Q: The target is a RecA-like DNA recombinase, with this sequence: MSMDRGLSILVHGETGAGKSSFAVTAPYPRLLLDIESGYRFLPITTKRWEPMKGEAPPIADGTWDTCVVVVHDYNTVLKVYEWLRSGQHQFRSLIIDSISELQVRFFDQLAGDEQLKMAQWGEVLRKMGGLLRNIRDLMTHPTNPLEAVVLTAMSRRDNDGVMRPYLQGQLAVMAPYLFDILGGLAVEEYAHPDPTQGRYTVRRMYVERTPKWEAKERVQGRLGKVVEQDNLSVEQMLDRIFGPRPNPSTQTATETATQETN

The starting binder is: SDLDDFTPAERRILRRFLGLMRESGNPAATYDEIFRRLSPAEQDALERFLARHGDDEDFADRLGDAFIEFVDELEDE

Modelled complex:
Amino acid sequence: MSMDRGLSILVHGETGAGKSSFAVTAPYPRLLLDIESGYRFLPITTKRWEPMKGEAPPIADGTWDTCVVVVHDYNTVLKVYEWLRSGQHQFRSLIIDSISELQVRFFDQLAGDEQLKMAQWGEVLRKMGGLLRNIRDLMTHPTNPLEAVVLTAMSRRDNDGVMRPYLQGQLAVMAPYLFDILGGLAVEEYAHPDPTQGRYTVRRMYVERTPKWEAKERVQGRLGKVVEQDNLSVEQMLDRIFGPRPNPSTQTATETATQETN
Amino acid sequence: SDLDDFTPAERRILRRFLGLMRESGNPAATYDEIFRRLSPAEQDALERFLARHGDDEDFADRLGDAFIEFVDELEDE
Repeated sequence: MSMDRGLSILVHGETGAGKSSFAVTAPYPRLLLDIESGYRFLPITTKRWEPMKGEAPPIADGTWDTCVVVVHDYNTVLKVYEWLRSGQHQFRSLIIDSISELQVRFFDQLAGDEQLKMAQWGEVLRKMGGLLRNIRDLMTHPTNPLEAVVLTAMSRRDNDGVMRPYLQGQLAVMAPYLFDILGGLAVEEYAHPDPTQGRYTVRRMYVERTPKWEAKERVQGRLGKVVEQDNLSVEQMLDRIFGPRPNPSTQTATETATQETN
Repeated sequence: SDLDDFTPAERRILRRFLGLMRESGNPAATYDEIFRRLSPAEQDALERFLARHGDDEDFADRLGDAFIEFVDELEDE
């Protein structure tokens, strides 16, 4: 059996590293849960969706590539999840930008400025861990699996000098192990070979742990150790891991043959 | 996943980590903040635990289940 096309990514990096720009390279149609309030400046065409008003997900009609839900609270995310779990949608990708900010919103919703009580602490563990596991599992949905789940997080340097995703509580330990790829998105500056040109920057994603970056992958080395700038897109990563998409004629013939043999 | 797959020593270090998180009174404590409060032997034990299981596809699920179990134990006290 061929491997089902699906990839989950937690990408972390500093402000300005391009985490959101990377995330929106995921397969069309995209669903973006926007907590960071920055989607308007991304190179995307958008359609707003307000699930809390009882609206169904929009139809992919070619006029937009990214459906945006502005996340105000946990209930917004839960309502979106209910639609995705139902399979009654056309999205191929889910983006959460960012899980760091989502976590802050959950804490604020539960306790505001006060210290969490024991029961609230247990609720955070159950809700946050359960939510991320549920979101990851949308790629194995029985009838409408997603092709990509991309979560963004801020980075923080730890005492050992290693850049790690800035996550709190149980997620600080659990989340790095939930996803197929934990990517460290670095912006590195170099001197130009022509000394009259000044310095330039290269964006790359580490997918293997280095002395400076927490990173890992479970795609059997199919991406190498680093995803270089020219190949730094979710679509290209999917192609490197699973092979290129079949064209519509080939895909139709393949699907027909699979159904006939089953 | 079976929560009993972690050894008693592994469960003790997870419980210790969770207990430090609770004692801090800061549910937003980062990994580094809690790790620094572990003794050197505990730090080594935690790192060995993560290294041993970290490539398992179900490790995050097992961690989550273990944390919930320990919270349930504390809520019953």

A: All structures and binding outcomes here are computed predictions, and none comes from an experiment.

Q: What does the binder's P27D/A60Y do in the first round?

A: It is predicted to be very harmful, leaving no reliable bound structure. Loop residue P27 originally rests on target L116 and W121, and A60, in helix 4, on target Y177 and L178. Charge beside hydrophobic residues or a bulky ring in a tight space could be responsible. The starting design remains the current lead.

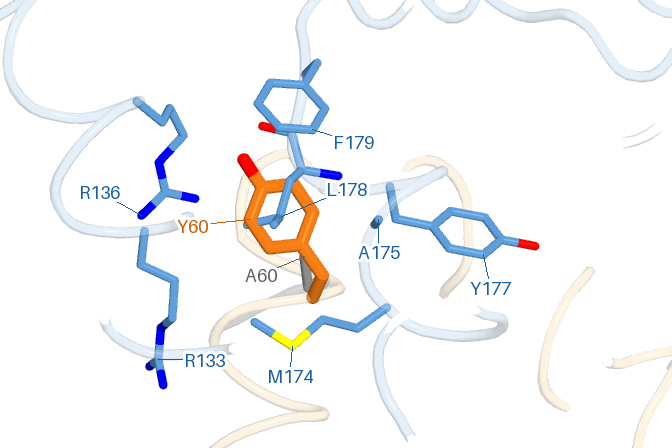
A60Y laid onto the earlier design's pose near target M174, Y177 and L178, with the old side chain gray, the new one orange and target residues blue. Each close-up shows one of several predicted models, with close polar atoms joined by dashes; the description keeps to bonds found in a majority of the models.

Q: And E57D?

A: It is predicted to be harmless but no improvement, and is not kept. This loop position hydrogen-bonds to target R218 through its backbone, which a shorter side chain leaves intact.

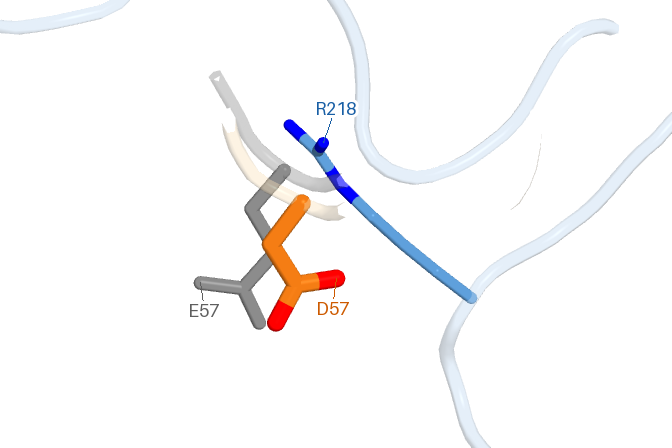
E57D beside target R218.

Q: How does R22L fare?

A: The binder is predicted to bind more tightly, and becomes the current lead. Both residues lie against target M118 and W121 from helix 1, but uncharged leucine probably suits that greasy surface better. Elsewhere, binder A28 gains contact with target W121, while binder E75 loses its salt bridge to target R126.

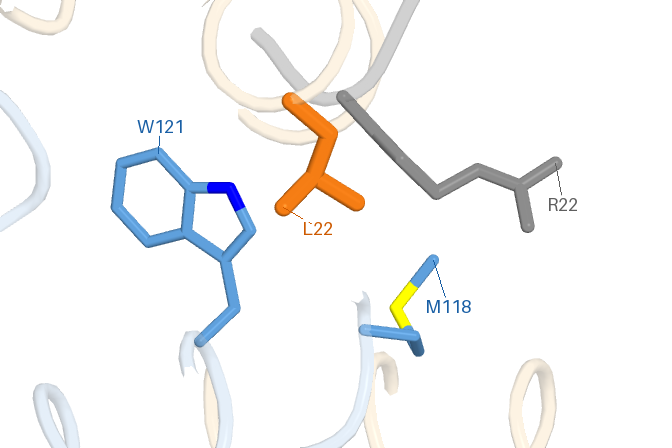
R22L with target M118 and W121.

Q: What about D61A/I68E?

A: The pair is predicted to destabilize the complex severely and is dropped. In helix 4, D61 forms salt bridges with target R133 and R136, and I68 covers target L125 and R126. Alanine cannot pair with arginine, and glutamate is a poor partner for leucine. Either could explain why no dependable pose emerges.

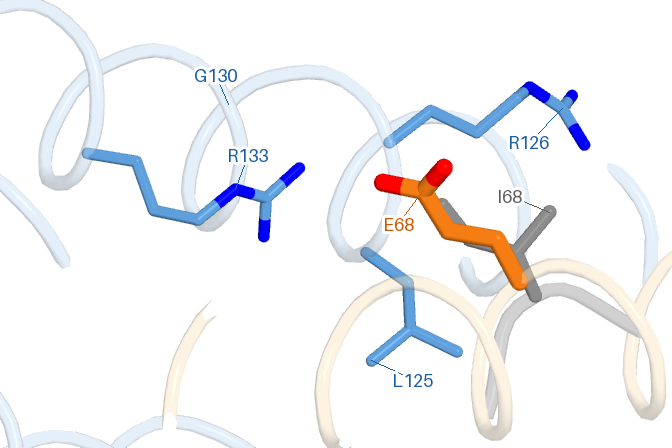
I68E near target L125, R126 and R133.

Q: Does F59L make a difference?

A: It is predicted to be very harmful, so F59 stays. Its ring, in helix 4, meets target Y177, whereas the leucine variant has no convincing placement on the target. A flat aromatic face may be needed here.

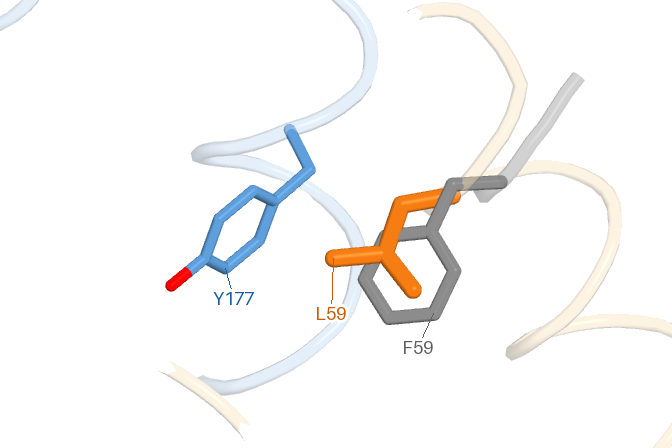
F59L beside target Y177.

Q: What happens with F17Y?

A: This mutation is predicted to stabilize the complex and joins the current lead. The helix 1 ring still touches target V173, and the added hydroxyl hydrogen-bonds to the backbone of target G169. The likely benefit is a polar anchor gained without sacrificing packing.

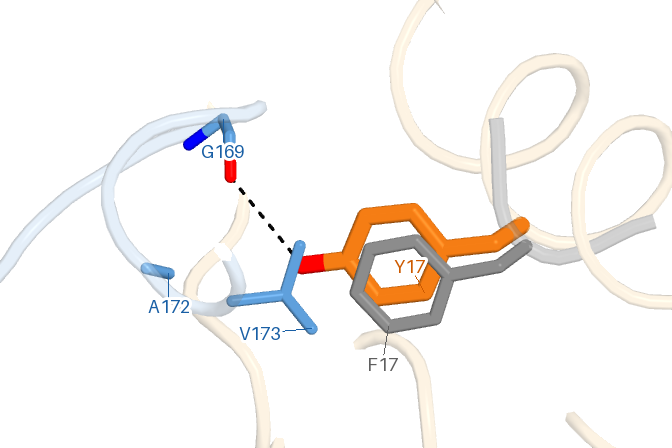
F17Y with target G169, A172 and V173.

Q: And A60V?

A: The variant is predicted to bind far more weakly and is set aside, with no trustworthy pose. Alanine nestles against target Y177 and L178, and in this design a branched side chain may not fit there.

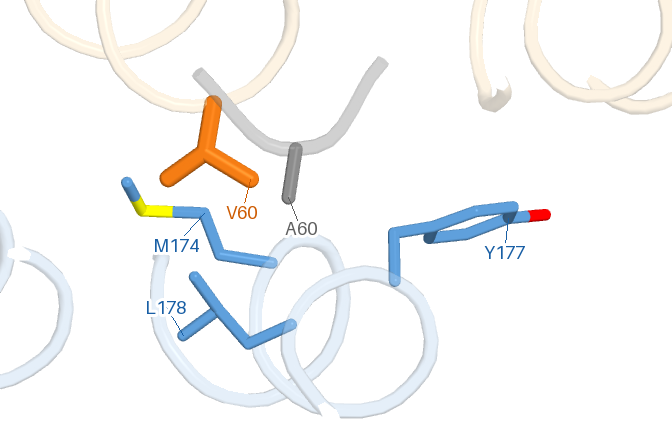
A60V near target M174, Y177 and L178.

Q: What comes of G25E/V71A?

A: It is predicted to be harmful and is not adopted. Loop position 25 only grazes target Q115 with either residue. In helix 4, V71 sits on target M118 and L125, while alanine just brushes L125, which binder F67 also stops touching. Lost hydrophobic packing is the likelier cause, though the mutations are not separated.

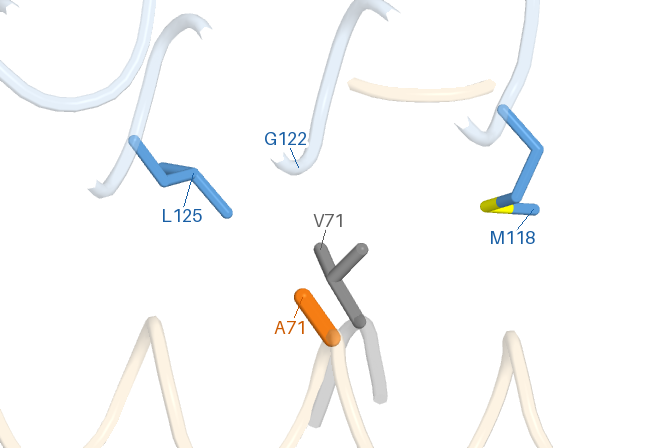
V71A with target M118, G122 and L125.

Q: How about G54E?

A: It is predicted to destabilize the complex greatly, so glycine stays. In helix 3, G54 skims target Y177 and K216, whereas glutamate presses on Y177. Farther away, binder M21, S24 and A28 lose contacts with target Q170, Q115 and W121, respectively. Other contacts form, but the added side chain may nudge the binder out of position.

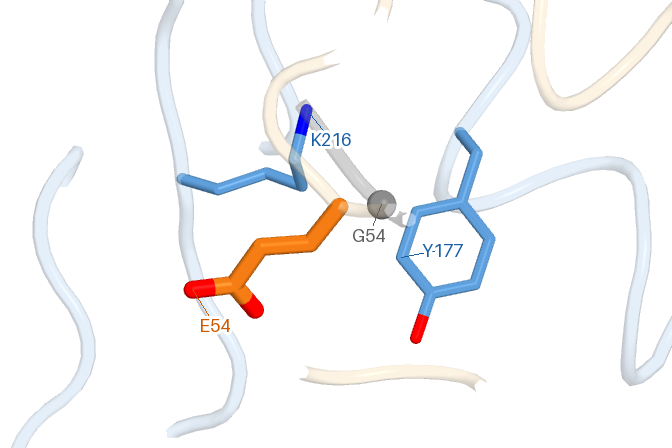
G54E near target Y177 and K216.

Q: What does H53I do?

A: It is predicted to be very harmful and is discarded, as no credible pose remains. H53, in helix 3, has no consistent contact with the target, so the contacts do not explain this result.

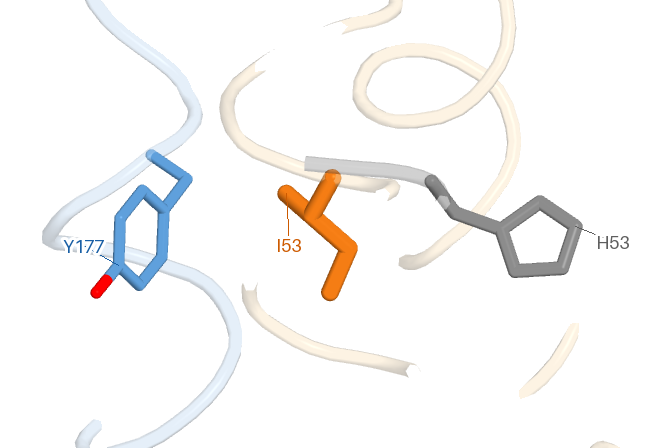
H53I near target Y177.

Q: And M21L/A29T?

A: Together they are predicted to make the binder bind much more weakly, and neither is kept. In helix 1, leucine retains methionine's contacts with target W121 and G169 but misses Q170. Loop position 29 keeps its backbone hydrogen bond to target G169, yet binder A28 loses target F107 and W121 as P27 gains F107 and L116. Either branched replacement could be shifting the loop.

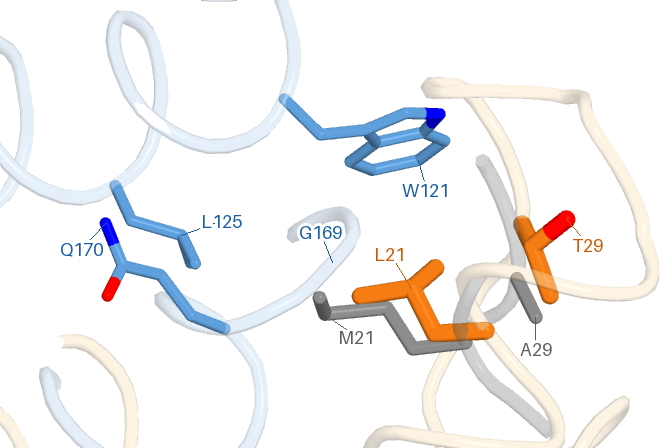
M21L/A29T with target W121, G169 and Q170.

Q: What is the result of A28P/G64Y?

A: The pair is predicted to be helpful and enters the current lead. Proline preserves the loop's contacts with target F107 and W121 and its backbone hydrogen bond to Q168, and now also packs against Q168. In helix 4, G64 hardly reaches target M174, but tyrosine spreads across L125, G129, G130, R133 and M174. Binder D65 loses its salt bridge to target R133. A stiffer loop and a ring covering the target's exposed glycines could both contribute.

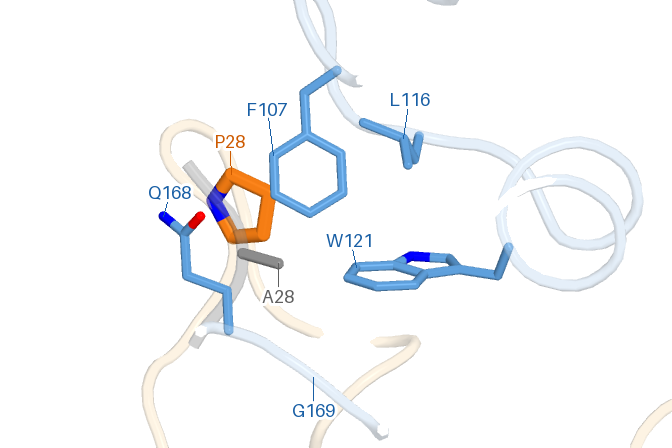
A28P with target F107, W121 and Q168.

Q: How does A60V/V71F turn out?

A: It is predicted to stabilize the complex, and both mutations are carried forward. V60 adds target M174 to alanine's contacts with Y177 and L178. Where V71 now touches only target M118, F71 also reaches W121, G122 and L125, plausibly filling a hydrophobic hollow. A60V alone was predicted to be very harmful earlier, so F71 or the intervening A28P/G64Y may accommodate it or offset its cost.

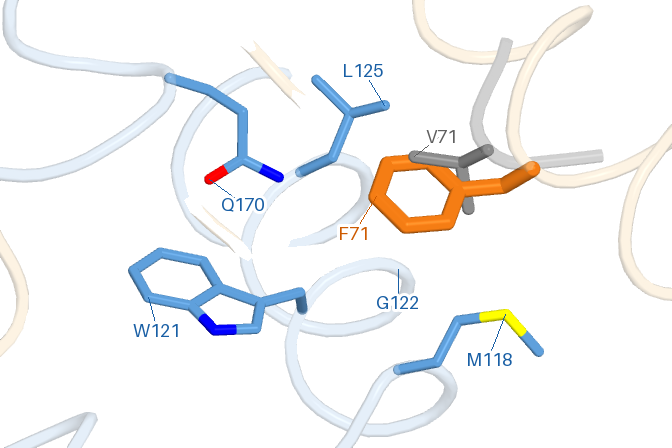
V71F with target M118, W121, G122 and L125.

Q: What about V60L/L63F?

A: This variant is predicted to bind far more weakly and is dropped. Binder V60 and L63, both in helix 4, already cover target V173, M174, Y177 and L178 between them. Enlarging both may overfill that patch, and no reliable pose is found.

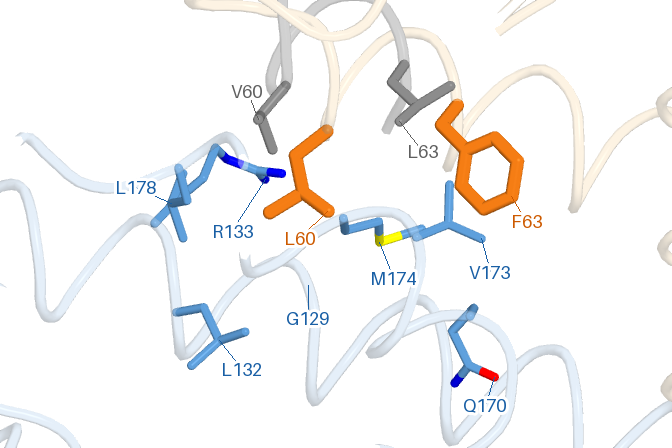
V60L/L63F near target V173, M174 and L178.

Q: And A29I/F59H?

A: It is predicted to be very harmful, leaving the current lead unchanged. I29 keeps the backbone hydrogen bond to target G169, but binder P28 loses its own to target Q168. The more polar H59 fails to hold target Y177, and binder L50 loses that contact too. This fits the F59L result, although isoleucine may share the blame.

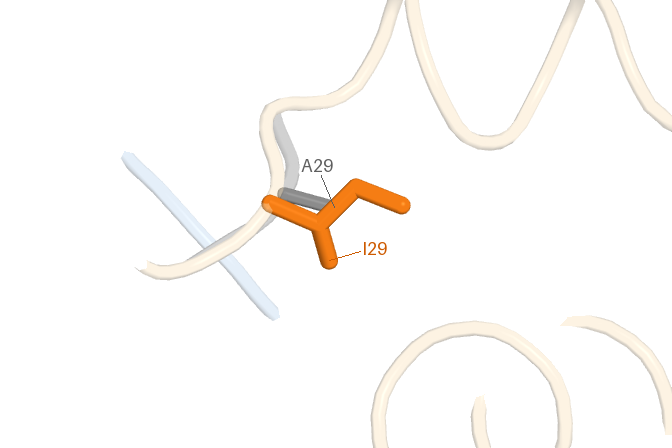
A29I, with no target residue close enough to be drawn.

Q: What does P27N/Y64G do?

A: The combination is predicted to destabilize the complex severely and is not kept, with no dependable pose. P27 only brushes target Q168, while Y64 covers a broad surface around target G129 and G130. Removing that ring is the obvious suspect, but earlier designs docked with G64, so losing proline's rigidity may matter too.

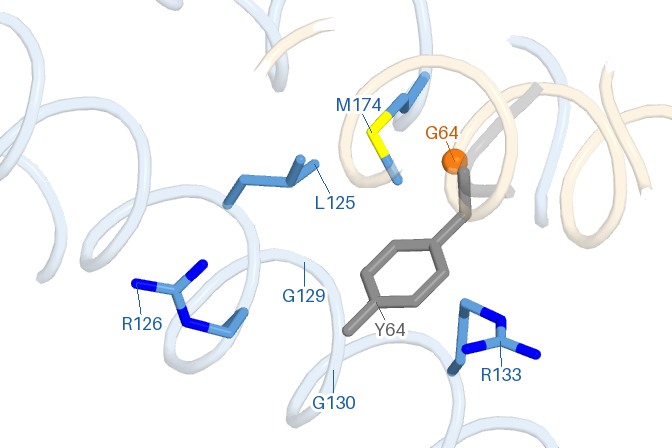
Y64G laid onto the earlier design's pose near target L125, G129, G130, R133 and M174.

Q: How does E33D/L74A fare?

A: It is predicted to be harmless, with no clear gain, and is not adopted. In helix 2, aspartate gives up glutamate's faint contact with target R156. In helix 4, alanine still touches target M118 as leucine does, and binder F70 gains contact with it, perhaps compensating.

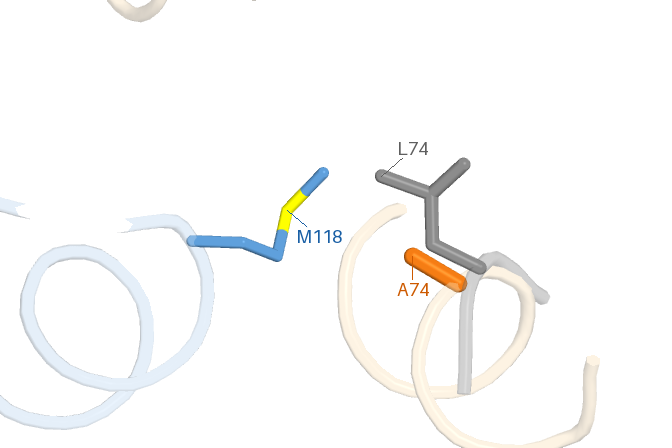
L74A beside target M118.

Q: Which design is best overall?

A: The one carrying F17Y/R22L/A28P/A60V/G64Y/V71F, which is predicted to bind far more tightly than the start, with a confidently modelled interface. Its sequence is: SDLDDFTPAERRILRRYLGLMLESGNPPATYDEIFRRLSPAEQDALERFLARHGDDEDFVDRLYDAFIEFFDELEDE

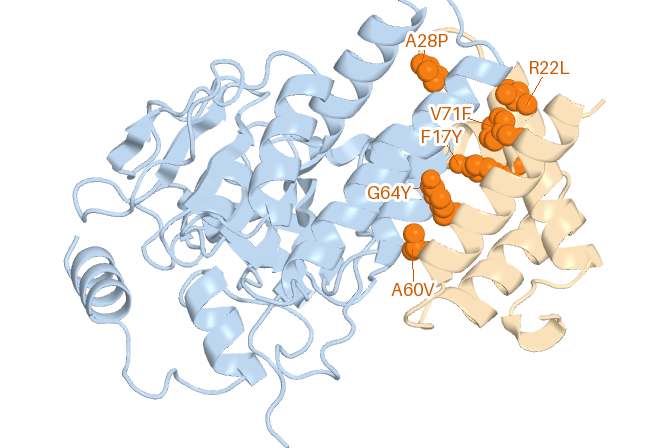
The whole final complex, with the target pale blue, the binder pale orange and side chains that differ from the start as orange spheres.

Q: What does this target want from a binder?

A: The predictions favor hydrophobic coverage of its helices. Binder M21, L22 and F71 gather around target W121, and Y64 lies over target G129 and G130, although F71 and Y64 were each introduced with a partner mutation. Binder L63 and F67 cover target V173 and M174, and target Y177 appears to need phenylalanine at binder position 59.

The favored designs also have polar anchors: binder Y17's hydroxyl to target G169, the backbone of binder P28 and A29 to target Q168 and G169, and acidic binder D61 to target R133 and R136.

The predictions argue against replacing binder H53 with isoleucine or G54 with glutamate. Paired mutations also suggest avoiding charge at binder positions 27 and 68, branching at 29, a smaller residue at 71 and extra bulk at 63. Binder position 60 seems best kept small, with even valine depending on the rest of the design.